User: A lone arginine stands out in this site, which is otherwise mostly leucine, valine and proline. The target is an SRPBCC family protein from Actinomycetota, and the design is a 69-residue minibinder.

Target: MAVVRRTIACPRTEVFAALITPETFPKWLVGAREIRAVDDGWPAVGTAFHHRVGLVGPLTVADNSKVLAIEEPRLLTLEVRARPLGRGRVTFTLTDQPGPGGPQTVVEVDEVPIGLLAPTRPLVDPLIAHRNRQSLANLAEFLAGDQSR

Starting design: PSERERALREAIEFNRSFRRRMRAKLLRLIAEAGGNTENRDELREILAFFERVSDELERYLQRELARAQ

The two are predicted to dock like this:
Amino acid sequence: MAVVRRTIACPRTEVFAALITPETFPKWLVGAREIRAVDDGWPAVGTAFHHRVGLVGPLTVADNSKVLAIEEPRLLTLEVRARPLGRGRVTFTLTDQPGPGGPQTVVEVDEVPIGLLAPTRPLVDPLIAHRNRQSLANLAEFLAGDQSR
Amino acid sequence: PSERERALREAIEFNRSFRRRMRAKLLRLIAEAGGNTENRDELREILAFFERVSDELERYLQRELARAQ
Repeated sequence: MAVVRRTIACPRTEVFAALITPETFPKWLVGAREIRAVDDGWPAVGTAFHHRVGLVGPLTVADNSKVLAIEEPRLLTLEVRARPLGRGRVTFTLTDQPGPGGPQTVVEVDEVPIGLLAPTRPLVDPLIAHRNRQSLANLAEFLAGDQSR
Repeated sequence: PSERERALREAIEFNRSFRRRMRAKLLRLIAEAGGNTENRDELREILAFFERVSDELERYLQRELARAQ
């Protein structure tokens, strides 16, 4: 599995809050554009959010991300359905770590294609990992700038 | 050539290589679907969309390269 990891200089609760607040996604998640809808009861298991993700130029996909598992503030698993590109599974795992300025968070993200496109994994893993590294870097900057640290 | 020019040329070559490999894989999956018409049609839609994304990315990178020259 291609696990992407980054240490973020924020407490785990603050990092997790950003992960479950879709309104923040356009500010840090690579390609995220408008939030179209968020299900009542979000982020309970079975609820979803809906947004558009930019690919290149005028091309976007409509993304539906449903919560498969959540253990706040350490675990979030989503099933992503990005029509017509198919389905994926994303798991975020957050671990506390002491740091010089106080508690830090190690964020691990694992994203894989599932369904009909699962056999393409060897080709897409490096691109998925690259995008997720960039999104985690953006998240770190978003949290640092938003907190004025 | 500038660092930006060189990076753009490398991105173009990478995109073309990735496009060739992904097209071959998707065509193989379409063939392997055999008589499963629903899966075959879905994979064909995915391939068509992938080709459009690849075309748009090529156009974008070529425009950026022209600006960097």

How do the two meet?

Reply: That arginine, R83, sits in a target loop beside P84. The binder's first helix lies against a helical stretch of the target bearing P119, T120, L123 and L127. Its second helix runs from the target's L116 and L117, past P84 and L85, to the strands and loop spanning L55 to V61. All structures and outcomes here are computed predictions, so real binding may differ.

User: The starting design is the current lead. What does the substitution N39L do to it?

Reply: Predicted affinity decreases. N39, early in the binder's second helix, rests against the target's L116, and with leucine there the binder cannot be placed reliably. Pairing two leucines looks reasonable, so the contacts do not explain the loss.

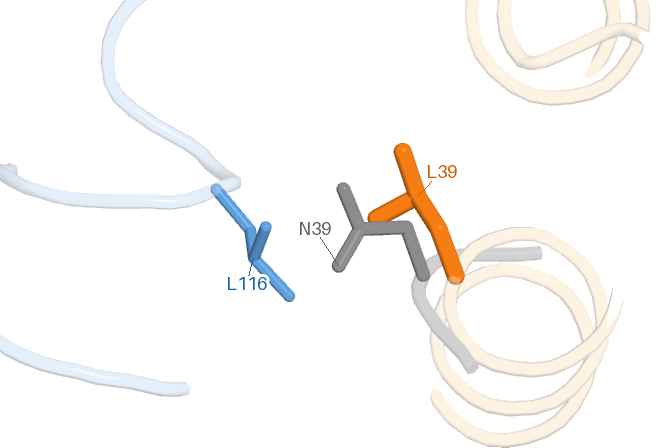
N39L beside target L116, with the old side chain in gray, the new one in orange and the target's residues in blue. Dashes in these pictures mark polar contacts in a single prediction; the text follows the consensus of the predictions, so the two can differ.

User: What about K25A, in the first helix?

Reply: It underperforms in silico. The binder's K25 lies against the target's P119 and L123, while the alanine variant has no dependable docking position. Lysine carries a long hydrocarbon stem below its charge, and alanine is probably too short to cover the same nonpolar surface.

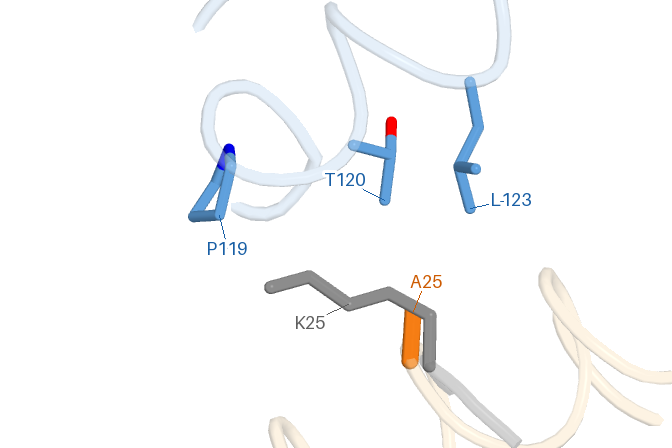
K25A with target residues P119, T120 and L123.

User: How does M22N fare?

Reply: It is expected to be a much weaker binder. M22, on the binder's first helix, fits against the target's T120 and L123. Asparagine is shorter and polar, likely a poor substitute for flexible, greasy methionine, and the variant's placement is uncertain.

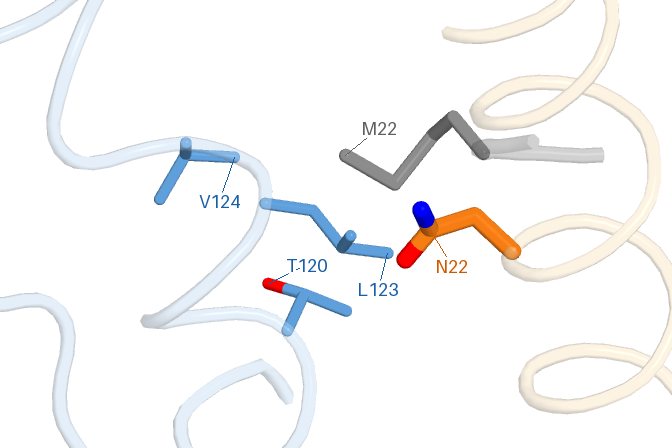
M22N with target residues T120, L123 and V124.

User: And next door, R21V?

Reply: That variant is far inferior by the score. The binder's R21 only grazes the target's L123, yet valine leaves no trustworthy model of the complex. So light a contact does not explain the size of the drop. Valine's branching near the backbone may unsettle the helix at this position.

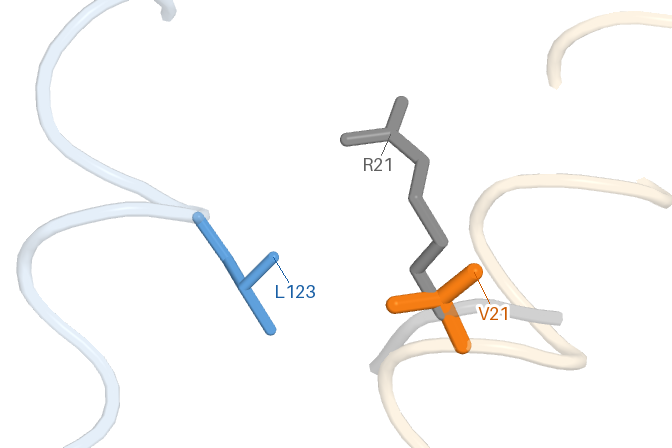
R21V next to target L123.

User: What happens with F49L?

Reply: The modelled interface deteriorates. F49, midway along the binder's second helix, nestles among the target's L55, V61, P84 and L85. With leucine, no clear binding arrangement emerges. It is still hydrophobic, but presumably cannot span this hollow as the aromatic ring does.

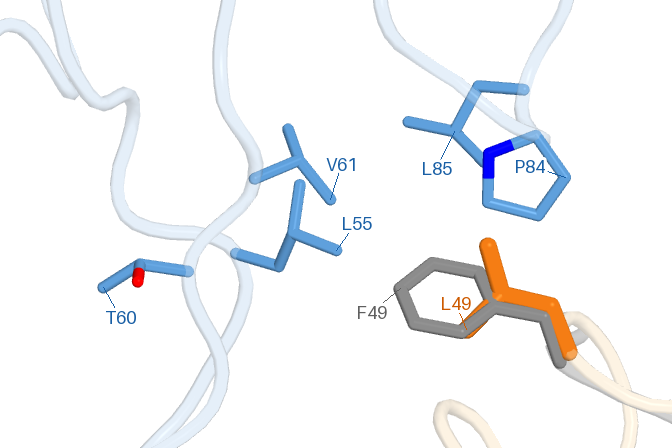
F49L among target residues L55, T60, V61, P84 and L85.

User: How does F18D compare with the current lead?

Reply: Predicted affinity decreases sharply. The ring of F18, on the binder's first helix, covers the target's L123 and L127, and the aspartate variant finds no convincing position. Burying a charge against leucines, which offer it no polar partner, is probably costly.

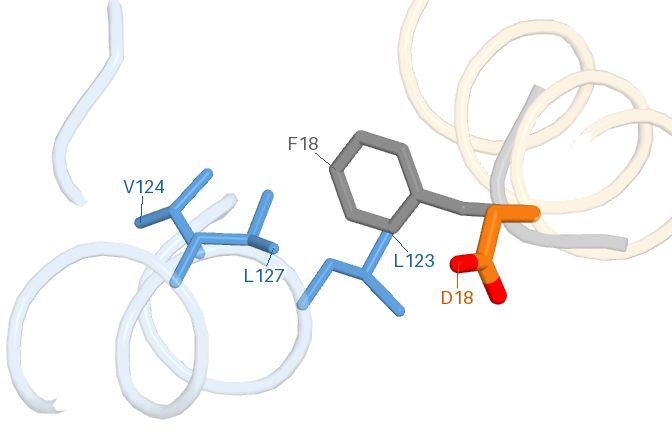
F18D facing target residues L123, V124 and L127.

User: Back at position 22, what does M22Q give?

Reply: It underperforms badly in silico. Methionine's contacts with the target's T120 and L123 give way to an unresolved complex. Glutamine is close to methionine in length, so the two amide substitutions together suggest that nonpolar character matters here, beyond reach alone.

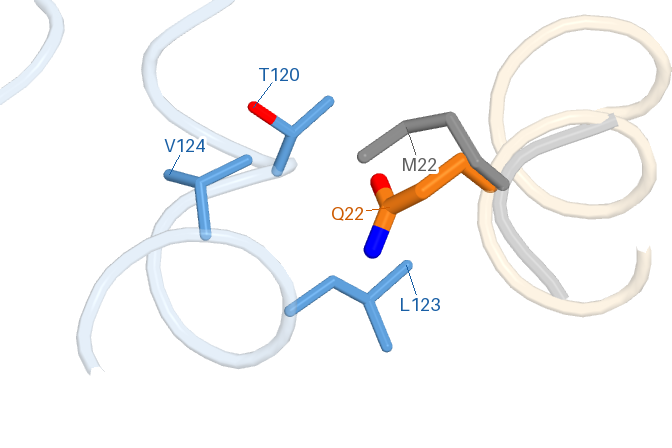
M22Q laid onto the earlier design's pose, with target residues T120, L123 and V124.

User: And R21K?

Reply: Predicted affinity is essentially unchanged, so the starting design remains the current lead. Lysine settles against the target's L123, which arginine only brushes, but gains nothing evident from it. Set beside valine, this suggests that the position suits a long, helix-friendly side chain, perhaps also a positive one.

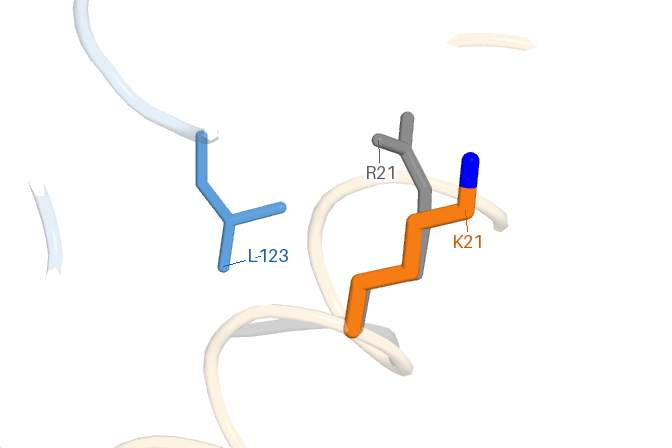
R21K alongside target L123.

User: What comes of F49R?

Reply: The modelled interface deteriorates severely. The ring that sits among the target's L55, V61, P84 and L85 is gone, and the binder's location becomes doubtful. Arginine brings a charge to a greasy hollow near the target's own R83, which may be why it costs more than leucine does.

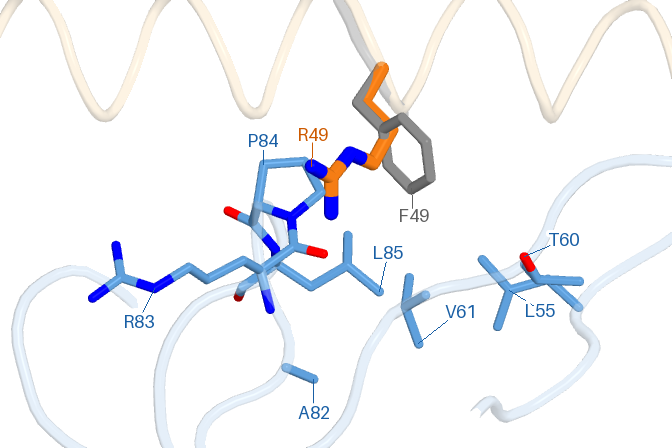
F49R superimposed on the earlier design's pose, with target residues including L55, V61, R83, P84 and L85.

User: What does L26A do?

Reply: It is inferior by the score. L26, on the binder's first helix, only skims the target's L117 and T120, but the alanine variant cannot be docked with confidence. The direct contacts explain little. The leucine may instead support its neighbours or the packing between the binder's helices.

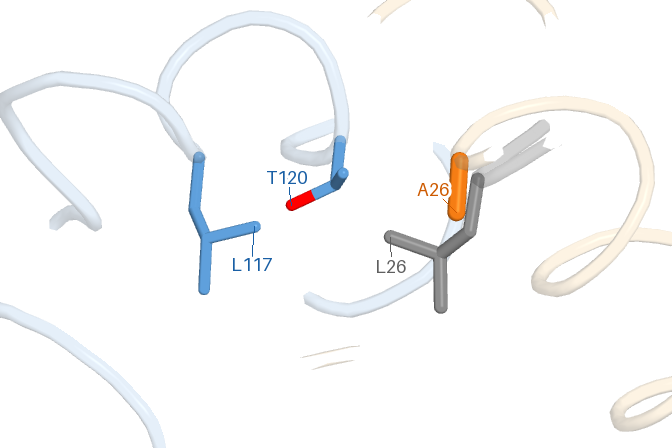
L26A near target residues L117 and T120.

User: How about L57V?

Reply: Predicted affinity increases, and this variant becomes the current lead. Position 57, toward the far end of the binder's second helix, contacts the target's V56 with either side chain. The more compact valine may fit there more comfortably, though the unchanged contact does not reveal why.

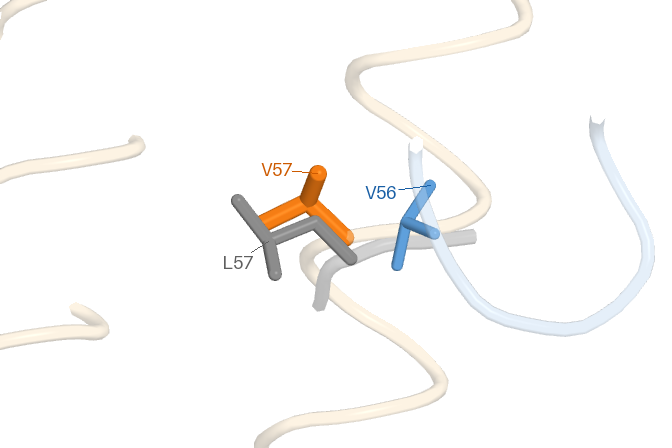
L57V against target V56.

User: With V57 carried forward, what does Y60E do?

Reply: It outperforms the current lead in silico and is kept. The binder's Y60 hardly reaches the target's V56, whereas glutamate lies against it and forms a hydrogen bond to the backbone of the target's G57. A loop can offer a free backbone NH even among nonpolar side chains, which plausibly accounts for the gain. Elsewhere, the binder's E56 trades contact with the target's L59 for G57, and its F14 loses contact with the target's L127.

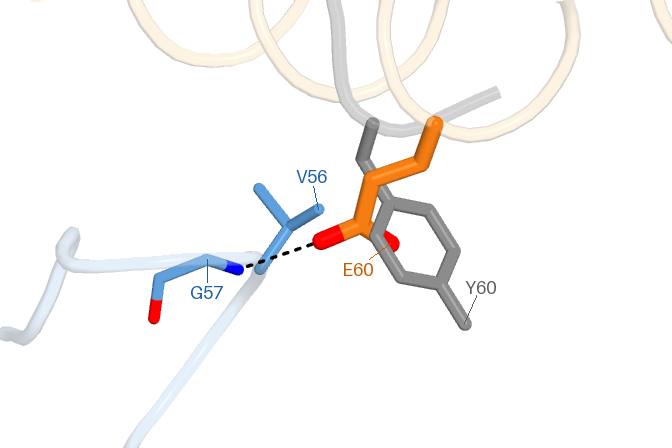
Y60E with target residues V56 and G57.

User: The next step adds I46A to V57 and E60. What is the result?

Reply: It is expected to be a stronger binder and takes over as the current lead. Before this step, I46 in the binder's second helix touches the target's L85 and L117. Alanine keeps only L117, but the binder's neighbouring E45 gains a salt bridge with the target's R83. Removing bulk may let the helix settle so that the charges meet, and alanine also favors helix formation.

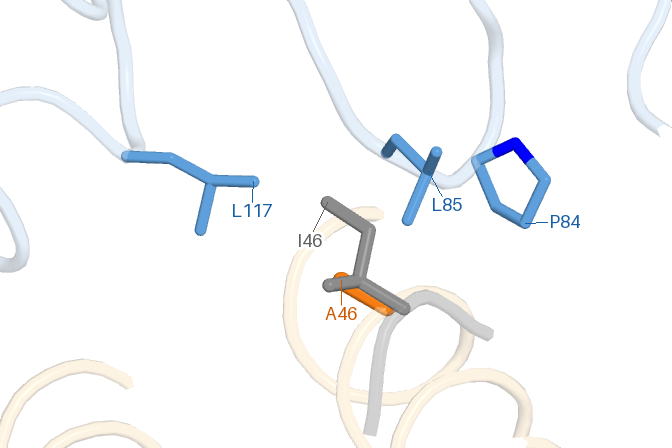
I46A with target residues P84, L85 and L117.

User: On that background, how does L43F do?

Reply: It is inferior by the score. L43, on the binder's second helix, leans on the target's L116, and phenylalanine reaches both L116 and L117. The wider contact does not explain the decline, though the rigid ring may fit awkwardly in a space suited to leucine.

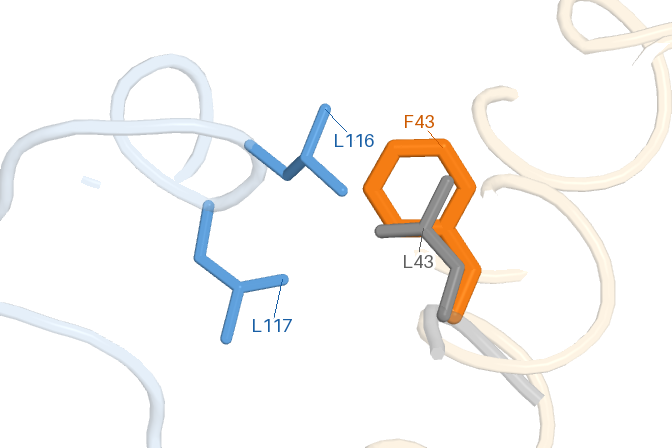
L43F beside target residues L116 and L117.

User: What does L26A do when made in the current lead?

Reply: Predicted affinity decreases steeply this time. The binder's L26 still makes only glancing contact with the target's L117 and T120, and alanine again leaves the complex poorly defined. A loss in both backgrounds supports the idea of a structural role.

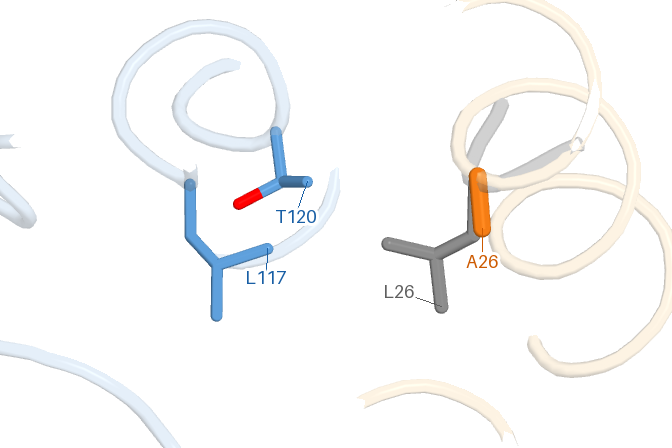
L26A overlaid on the earlier design's pose, with target residues L117 and T120.

User: And L43G?

Reply: It underperforms by a wide margin in silico. Glycine retains just a trace of leucine's contact with the target's L116, and on the other helix the binder's K25 loses the target's L123. Glycine removes the side chain and tends to loosen helices, so the disturbance may spread. Taken with phenylalanine, this points to a medium-sized hydrophobic residue here.

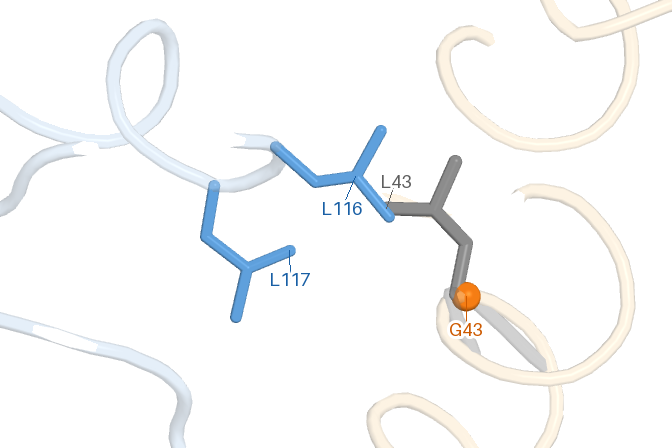
L43G with target residues L116 and L117.

User: What is the effect of F18V?

Reply: The variant is expected to be a weaker binder. Phenylalanine covers the target's L123 and L127, while valine makes no consistent contact with the target. The loss is milder than with aspartate, although in a different background, which fits a need for both reach and nonpolar character.

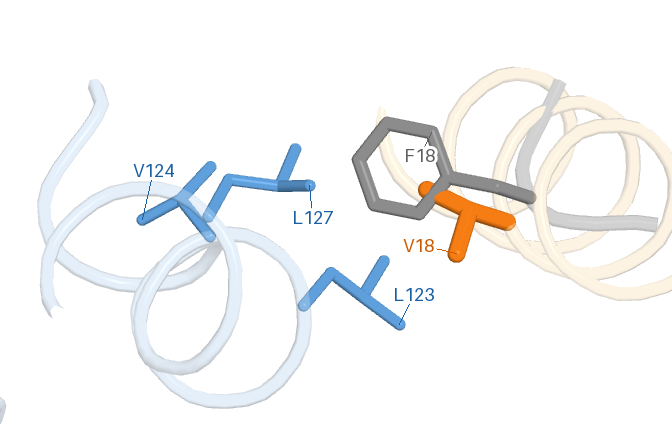
F18V opposite target residues L123, V124 and L127.

User: Which design comes out best overall?

Reply: The one carrying I46A, L57V and Y60E. It is far superior to the starting design by the score, and its interface is predicted with confidence.

Final design: PSERERALREAIEFNRSFRRRMRAKLLRLIAEAGGNTENRDELREALAFFERVSDEVERELQRELARAQ

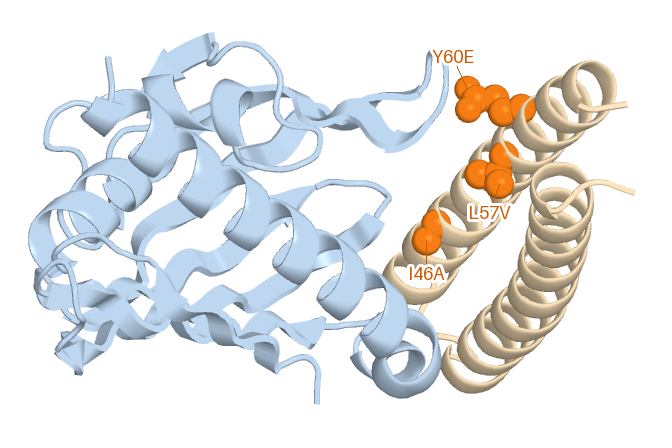
The whole final complex, with the target in pale blue, the binder in pale orange and the side chains that differ from the start as orange spheres.

User: So what does this target want from a binder?

Reply: The predictions favor a hydrophobic face with side chains sized to each spot. On the binder's first helix, that means aromatic F18 over the target's L123 and L127, nonpolar M22 against T120, L123 and V124, and the long stem of K25 across P119 and L123. Leucine at binder position 26 and arginine or lysine at 21 are worth keeping despite their modest contacts.

On the second helix, they favor the ring of F49 among the target's L55, V61, P84 and L85, with the binder's L43 and N39 at the target's L116. Smaller residues are preferred at binder positions 46 and 57, alanine and valine respectively. Charges suit places where they have partners: the binder's E45 with the target's R83, and its E60 with the backbone of the target's G57.

The predictions disfavor polar or charged replacements at binder positions 18, 22 and 49, and trimming the side chains at 18, 25, 26 or 49. They also argue against valine at 21, leucine at 39, and either glycine or phenylalanine at 43.